User: The target is a putative PIN-family toxin component of a toxin-antitoxin system, from unclassified Verrucomicrobiota, possibly just one domain. How does this nanobody sit on it?

Target: MKVVFDTNIVASACFWRGTPFDCLVAWAQGRCDAVVSPAILAEYHEILEELRLEYPNRKTVQWADALAGSALLVFPSERATGATTDFDDEMILECALAAEADYIITGDKKHLLPLIEYHGTRIITATVFLRLVAG

Starting nanobody: QVQLQESGGGLVQAGGSLRLSCTYSGQLFGVVAMGWFRQAPGKERETVATILTLVPDTQYADAVKGRFTISRDNAKDTVYLEMNSLKPEDTAVYYCASLRLPYSKYVATNWGQGTQVTVSS

The predicted pose of the binder on its target:
Amino acid sequence: MKVVFDTNIVASACFWRGTPFDCLVAWAQGRCDAVVSPAILAEYHEILEELRLEYPNRKTVQWADALAGSALLVFPSERATGATTDFDDEMILECALAAEADYIITGDKKHLLPLIEYHGTRIITATVFLRLVAG
Amino acid sequence: QVQLQESGGGLVQAGGSLRLSCTYSGQLFGVVAMGWFRQAPGKERETVATILTLVPDTQYADAVKGRFTISRDNAKDTVYLEMNSLKPEDTAVYYCASLRLPYSKYVATNWGQGTQVTVSS
């Protein structure tokens, strides 16, 4: 099963122990195939740098580096322009399209989750994902 | 490039214990886990235990659960395999490996040279 992790999932997993963290552990255990593109890796890096400035003493887990080295890399060629009102969400949709991903994992109740699906890729929460890989 | 060196193998009686060590050096970029594997004569190499590099999460083959413990000491760049209640069927060459995860299955990026474990009746 191929999945794209939205930036808010990866960032949360790096800084805190919660459901997003458990999703990345499930990936590292081999329970899914994570997919990335150069654009979403750059987005992960940018947001993590902002959070490191905000929380300079917090011990973090380097999930983005692990994804960069072990996730499936794709190079999107189709634009998702206008699929959502947020440019950062377009990168997630474009990655999912290029990979023919089964799922996008996100906490974005405003832009991504309301879509329900995008060209055969289902858009779900971290909690729903953990139930899918538990069994 | 990661370099791996195993030690601690030997001959032991059934019911005995051994501790294997794997010292690693070099860069772990993209490495998500370290693992112990074993290969008995005429058999395919099989997974024994894995430990994630980023968090202390471990996984074990069913044949060794409750008897073997994998652990890491990051200060010494060393992964251990504590083997207890050894059985003759545990006889094999044991390998340490660094692991990536491109397709829901661990793929070794580097292997050690192996250390022989022999369990006699």
């Amino acid at each position: 099963m191929k999945v794209v992790f939205d930036t808010n999932i990866v960032a949360s997993a790096c800084f805190w122990r919660g459901t997003p963290f458990d999703c990345l552990v499930a990936w590292a255990q081999g329970r899914c195939d994570a997919v990335v593109s150069p654009a979403i890796l750059a987005e992960y890096h940018e947001i993590l740098e902002e959070l490191r400035l905000e929380y300079p003493n917090r011990k973090t887990v380097q999930w983005a580096d692990a994804l960069a080295g072990s996730a499936l890399l794709v190079f999107p060629s189709e634009r998702a322009t206008g699929a959502t009102t947020d440019f950062d969400d377009e990168m997630i949709l474009e990655c999912a399209l290029a990979a023919e991903a089964d799922y996008i994992i996100t906490g974005d109740k405003k832009h991504l989750l309301p879509l329900i699906e995008y060209h055969g890729t289902r858009i779900i929460t971290a909690t729903v994902f953990l139930r899918l890989v538990a069994g | 490039q990661v370099q791996l060196q195993e030690s601690g193998g030997g001959l032991v009686q059934a019911g005995g214990s051994l501790r294997l060590s794997c010292t690693y050096s070099g860069q772990l970029f993209g490495v998500v886990a370290m693992g112990w594997f074993r290969q008995a004569p005429g058999k395919e190499r099989e997974t024994v235990a894995t430990i994630l590099t980023l968090v202390p999460d471990t996984q074990y083959a069913d044949a060794v659960k409750g008897r073997f413990t994998i652990s890491r000491d990051n200060a010494k760049d060393t992964v251990y395999l504590e083997m207890n209640s050894l059985k003759p069927e545990d006889t094999a060459v044991y390998y340490c490996a660094s692991l990536r995860l491109p397709y829901s299955k661990y793929v070794a990026t580097n292997w050690g040279q192996g250390t022989q474990v022999t369990v006699s009746s």

Model: All structures and outcomes here are model predictions, plausible but unverified by experiment. Numbering runs sequentially along each chain, without an antibody scheme.

The site is largely helical. In the binder's CDR1, F29 and V32 rest against the target's G69 and W27. In CDR2, L52 covers the target's A28, while L54 and V55 meet its F21, V61 and W63. In CDR3, L101 lies over the target's W27 and A28, and S104 hydrogen-bonds to its D33.

User: Would Y106N in the binder hurt its grip on the target?

Model: Yes, it is predicted to weaken binding. The tyrosine hydrogen-bonds to the target's A28 backbone and leans on Q29. Asparagine, probably too short and polar for this spot, makes no lasting contact, and the binder's S104 also loses bonds to the target's D33.

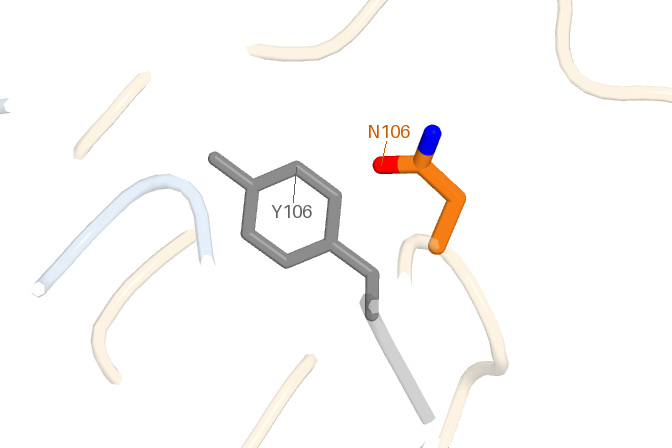
Y106N, with the old binder overlaid on the new pose: old side chains are gray, new ones orange and target residues blue, though none is near enough to draw here. Dashes in these pictures mark polar contacts in a single prediction; the discussion ignores those that don't recur across predictions.

User: So if I introduce L54Y, does binding go down?

Model: No, it is expected to hold steady. Tyrosine keeps leucine's contacts with the target's V61 and W63 and adds Q62 and A66. A ring evidently fits, but contacts lost elsewhere, with the target's Q29 and G69, may offset the gain.

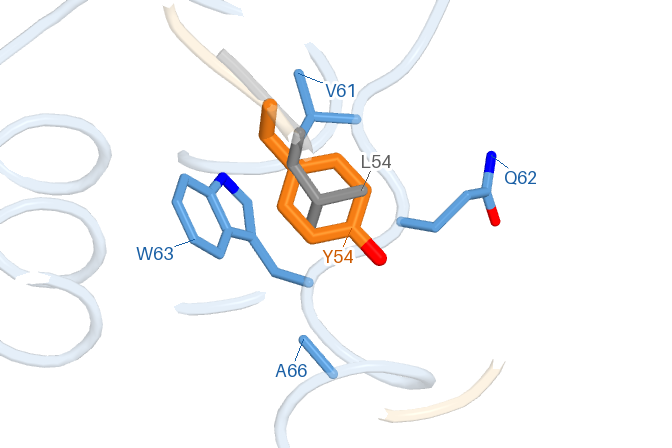
L54Y beside the target's V61, Q62, W63 and A66.

User: Is the R100N candidate a weaker or stronger partner?

Model: Neither, by prediction. This CDR3 arginine hydrogen-bonds to the target's G69 backbone, whereas asparagine only grazes S70. That bond seems to contribute little.

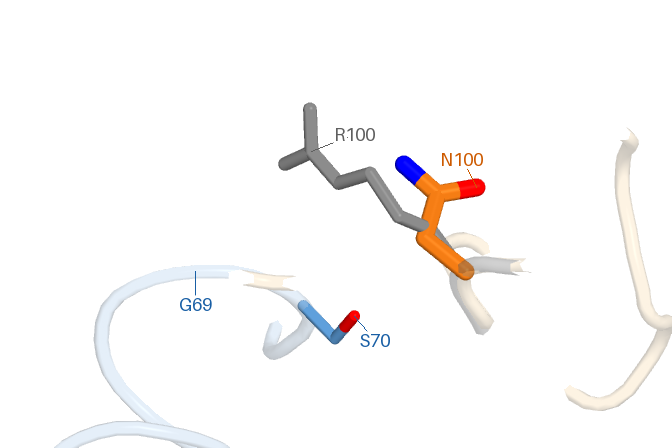
R100N with the target's G69 and S70.

User: Would D57V, in CDR2, loosen the hold?

Model: No, modelled binding stays about the same. A hydrogen bond to the target's Q29 gives way to nonpolar contact with V25, apparently an even trade. The starting design remains the best design so far.

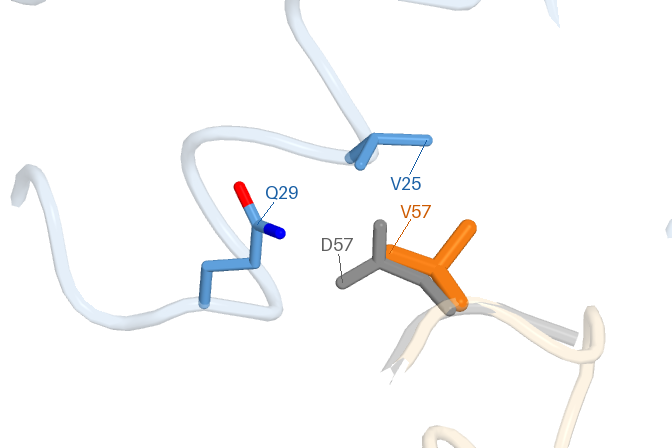
D57V near the target's V25 and Q29.

User: If I combine D57V/K105R/Y106R, does binding drop?

Model: Yes, it is predicted to fall. V57 again meets the target's V25, and R105 reaches D33, where lysine had no stable contact. But R106 gives up the tyrosine's hold on A28 and Q29, and the binder's R100 and L101 lose hydrogen bonds. With D57V neutral alone and Y106N harmful, I suspect Y106R, though it is not isolated.

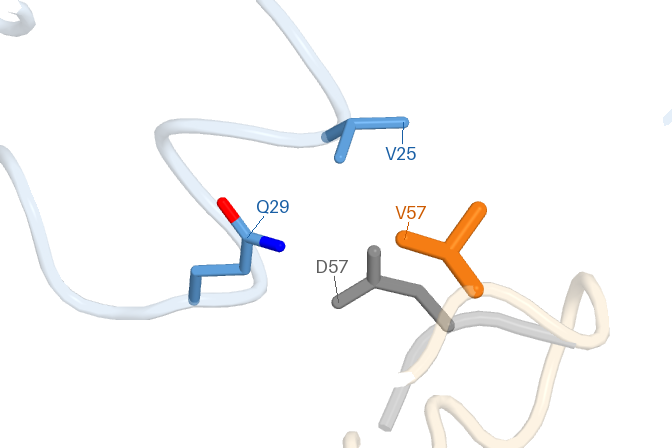
D57V, from the combined candidate, with the target's V25 and Q29.

User: Does L52R make a weaker or stronger partner?

Model: Far weaker, the model suggests, and it cannot place the binder reliably. Leucine sits against the target's small, helical A28. A long, charged side chain is probably hard to bury there.

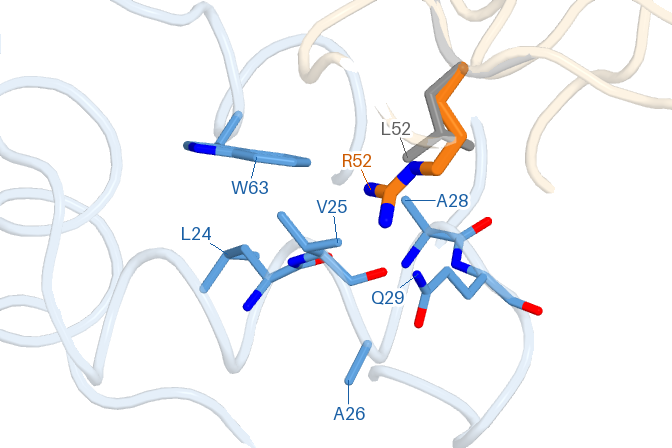
L52R overlaid on the earlier pose, among the target's L24, V25, A26, A28, Q29 and W63.

User: Would Y103W, in CDR3, hurt the grip?

Model: No, predicted binding is unchanged. Both rings lie against L72 in a target loop, and the larger one finds no new partner.

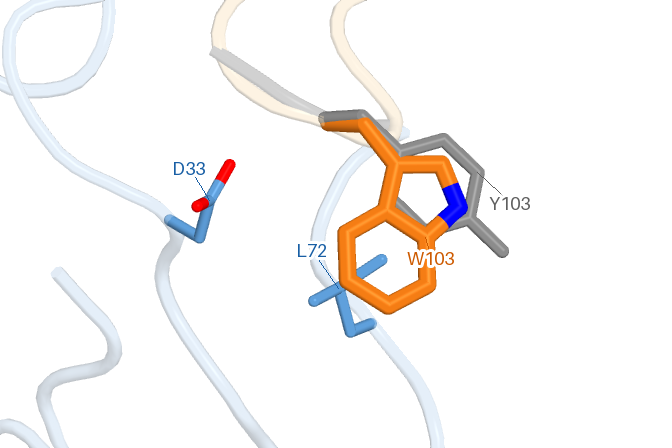
Y103W with the target's D33 and L72.

User: And if I introduce F29T, does binding go down?

Model: No, it holds steady in the model. The phenylalanine's contact with the target's G69 disappears and threonine puts nothing in its place, so that contact looks dispensable.

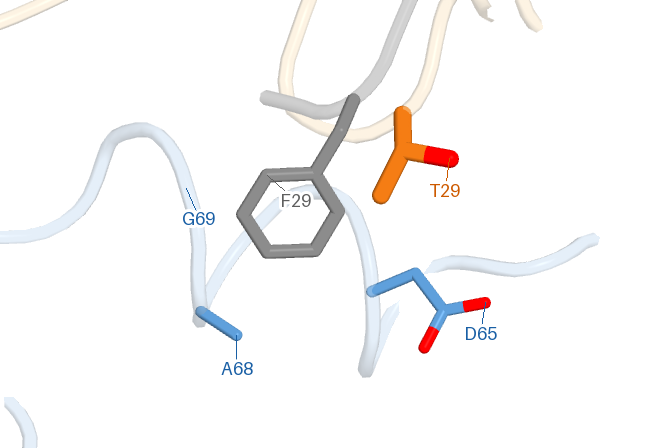
F29T near the target's D65, A68 and G69.

User: Is S104G weaker or stronger?

Model: Apparently neither, as computed. Serine's hydroxyl bonds to the target's C32 backbone and to D33 on a strand. Glycine keeps just a bond from its own backbone to D33, which may be enough. No substitution has been kept yet.

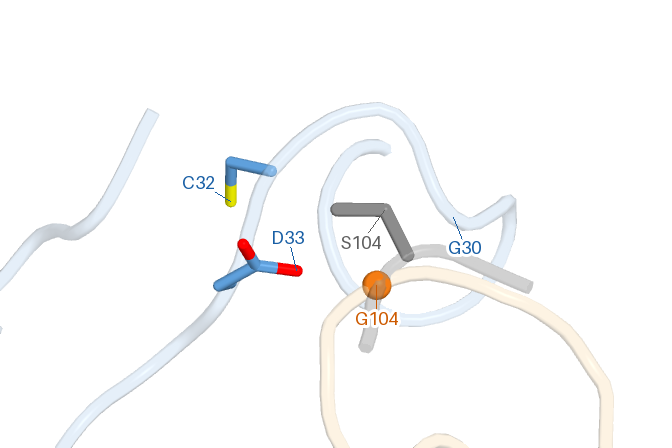
S104G with the target's G30, C32 and D33.

User: Would L54F/P102G hurt the binder's hold?

Model: No, it is predicted to improve it. F54 retains the target's V61 and W63 and adds A66. In CDR3, P102 only brushed the target's D33 and S70, and glycine has no lasting contact. Nearby, the binder's V55 gains the target's V25, while R100 loses its hydrogen bond. Broader hydrophobic coverage or a freer loop could be responsible, but neither substitution is isolated. Both carry forward into the new best design so far.

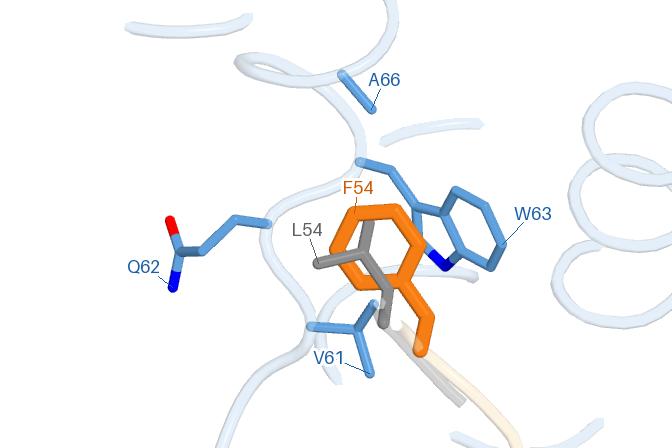
L54F among the target's V61, Q62, W63 and A66.

User: If I add V55A to that, does binding go down?

Model: No, predicted binding goes up, and V55A is kept. Valine touches the target's F21 and V25, alanine only F21. The contacts do not explain the gain.

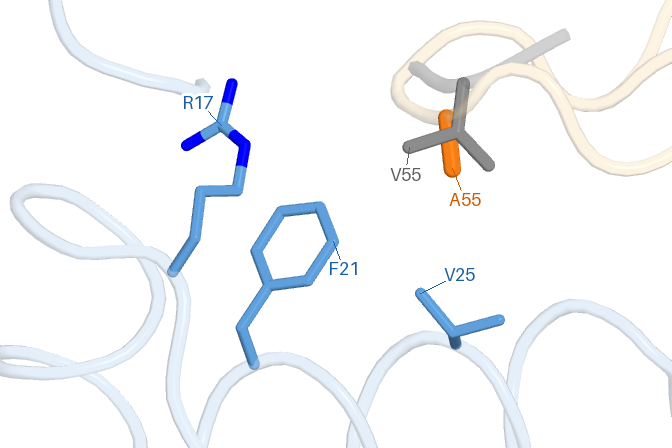
V55A with the target's R17, F21 and V25.

User: Is A55P/Y106F then a weaker or stronger partner?

Model: Much weaker, by prediction, with no trustworthy binding position. Before, A55 touched the target's F21 and Y106 bonded to its A28 backbone. Proline may distort CDR2, and phenylalanine lacks the hydroxyl for that bond, but their effects cannot be separated.

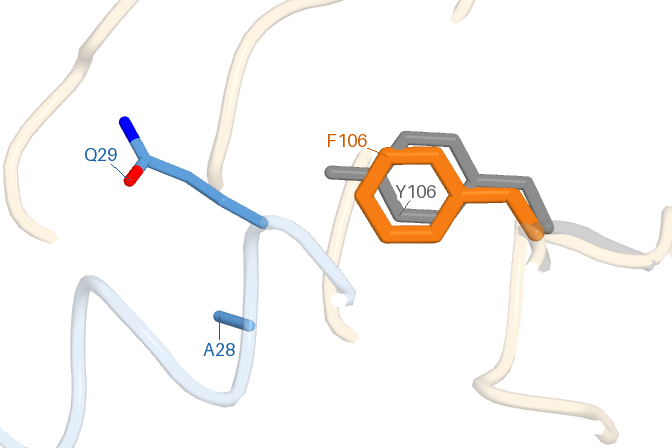
Y106F overlaid on the earlier pose, beside the target's A28 and Q29.

User: Would L52Q/F54Y hurt the grip?

Model: Yes, modelled binding falls sharply, and the binder's placement becomes uncertain. L52 was against the target's A28 and Q29, and F54 against V61, Q62 and W63. Since tyrosine was tolerated at 54 earlier and arginine was not at 52, a polar group at 52 is the likelier cause.

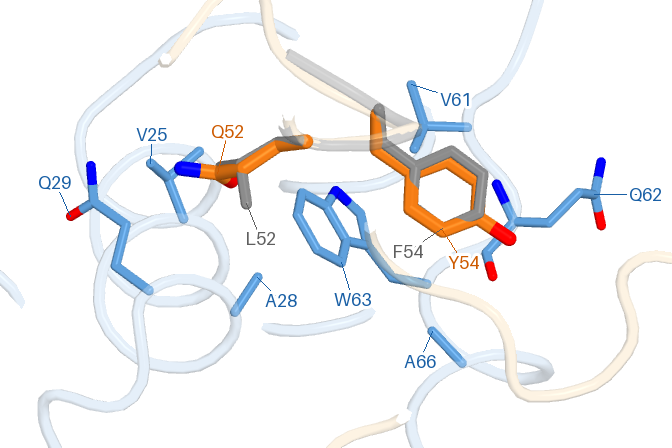
L52Q/F54Y overlaid on the earlier pose, with the target's V25, A28, Q29, V61, Q62, W63 and A66.

User: So if I introduce V32I/A55V/Y106L, does binding drop?

Model: No, it is expected to rise, making this the best design so far. I32 extends valine's contact with the target's W27 to A28. The restored V55 reaches V61 and W63 as well as F21, while the binder's F54 leaves V61 and W63 and picks up D65. L106 trades the hydrogen bond to A28 for contact with Q29, so that bond is not essential. Better nonpolar packing is a plausible reason, though no single substitution can take the credit.

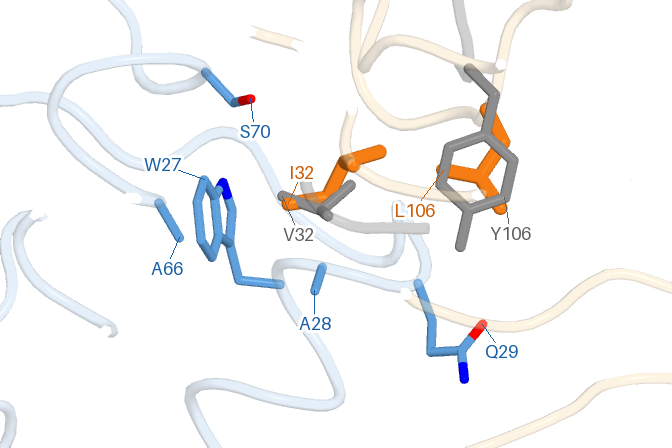
V32I/Y106L with the target's W27, A28, Q29, A66 and S70.

User: Does K105R on its own make that design weaker or stronger?

Model: Neither, according to the model. Lysine and arginine both just skim the target's G30. This neutral result adds to the suspicion that Y106R caused the earlier combination's loss.

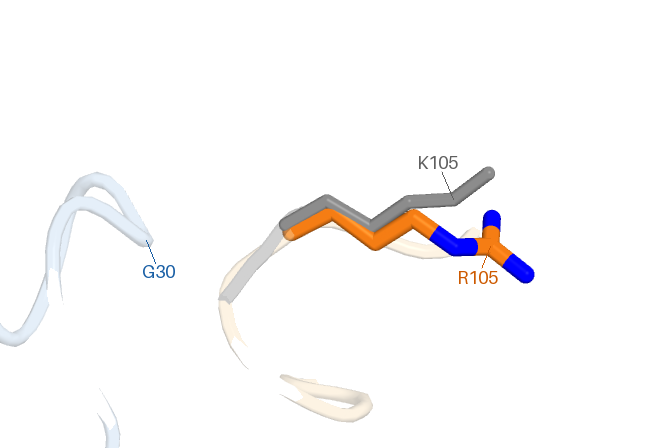
K105R beside the target's G30.

User: Would K105S hurt the hold?

Model: No, predicted binding stays level. The glancing contact becomes a hydrogen bond between the binder's backbone and that of the target's G30, with no evident benefit. The charge seems unnecessary, and neither change at 105 is kept.

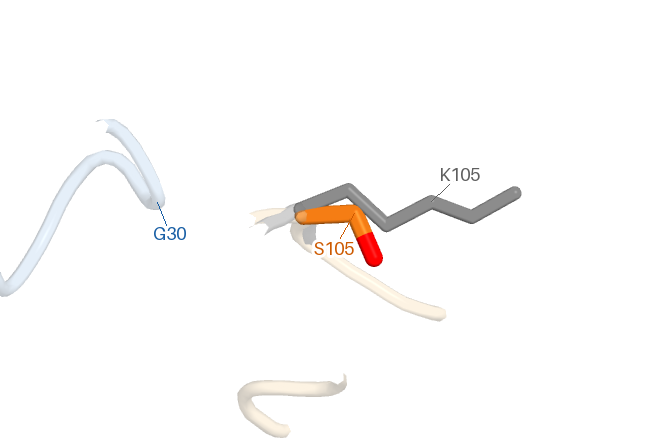
K105S beside the target's G30.

User: Which design comes out best, and what does this target want?

Model: The best carries V32I/L54F/P102G/Y106L, with position 55 back to valine. It is predicted to bind far better than the start, with a confidently modelled interface.

Final nanobody: QVQLQESGGGLVQAGGSLRLSCTYSGQLFGVIAMGWFRQAPGKERETVATILTFVPDTQYADAVKGRFTISRDNAKDTVYLEMNSLKPEDTAVYYCASLRLGYSKLVATNWGQGTQVTVSS

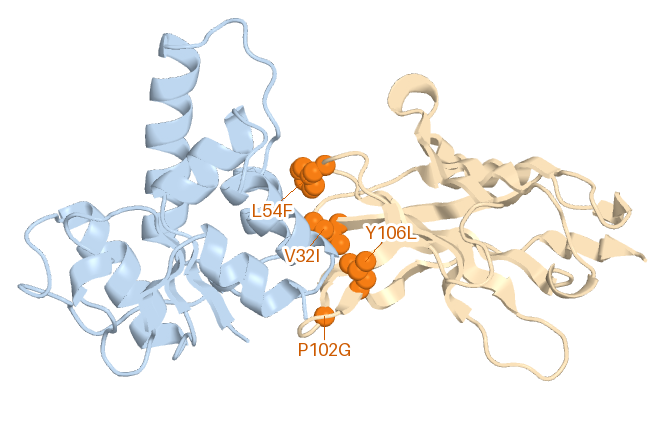
The whole final complex, with the target pale blue, the binder pale orange and side chains that differ from the start as orange spheres.

The predictions favor nonpolar coverage of the target's helical W27, A28 and Q29, supplied by the binder's I32, L52, L101 and L106. Leucine at 52 looks especially important, while L101 was never varied. Next to this, they favor phenylalanine at binder position 54 and a small hydrophobic residue at 55, spanning the target's F21 and its V61 to A66 stretch. The I32, F54, G102 and L106 choices are supported only in combination.

Hydrogen bonds from the binder's G30 backbone to the target's S70, and from S104 to D33, persist in the best design. Yet binder positions 29, 57, 100, 103, 104 and 105 each accept substitution with little predicted effect.

The predictions argue against charged or polar side chains at 52, against asparagine and probably arginine at 106, and against pairing proline at 55 with phenylalanine at 106.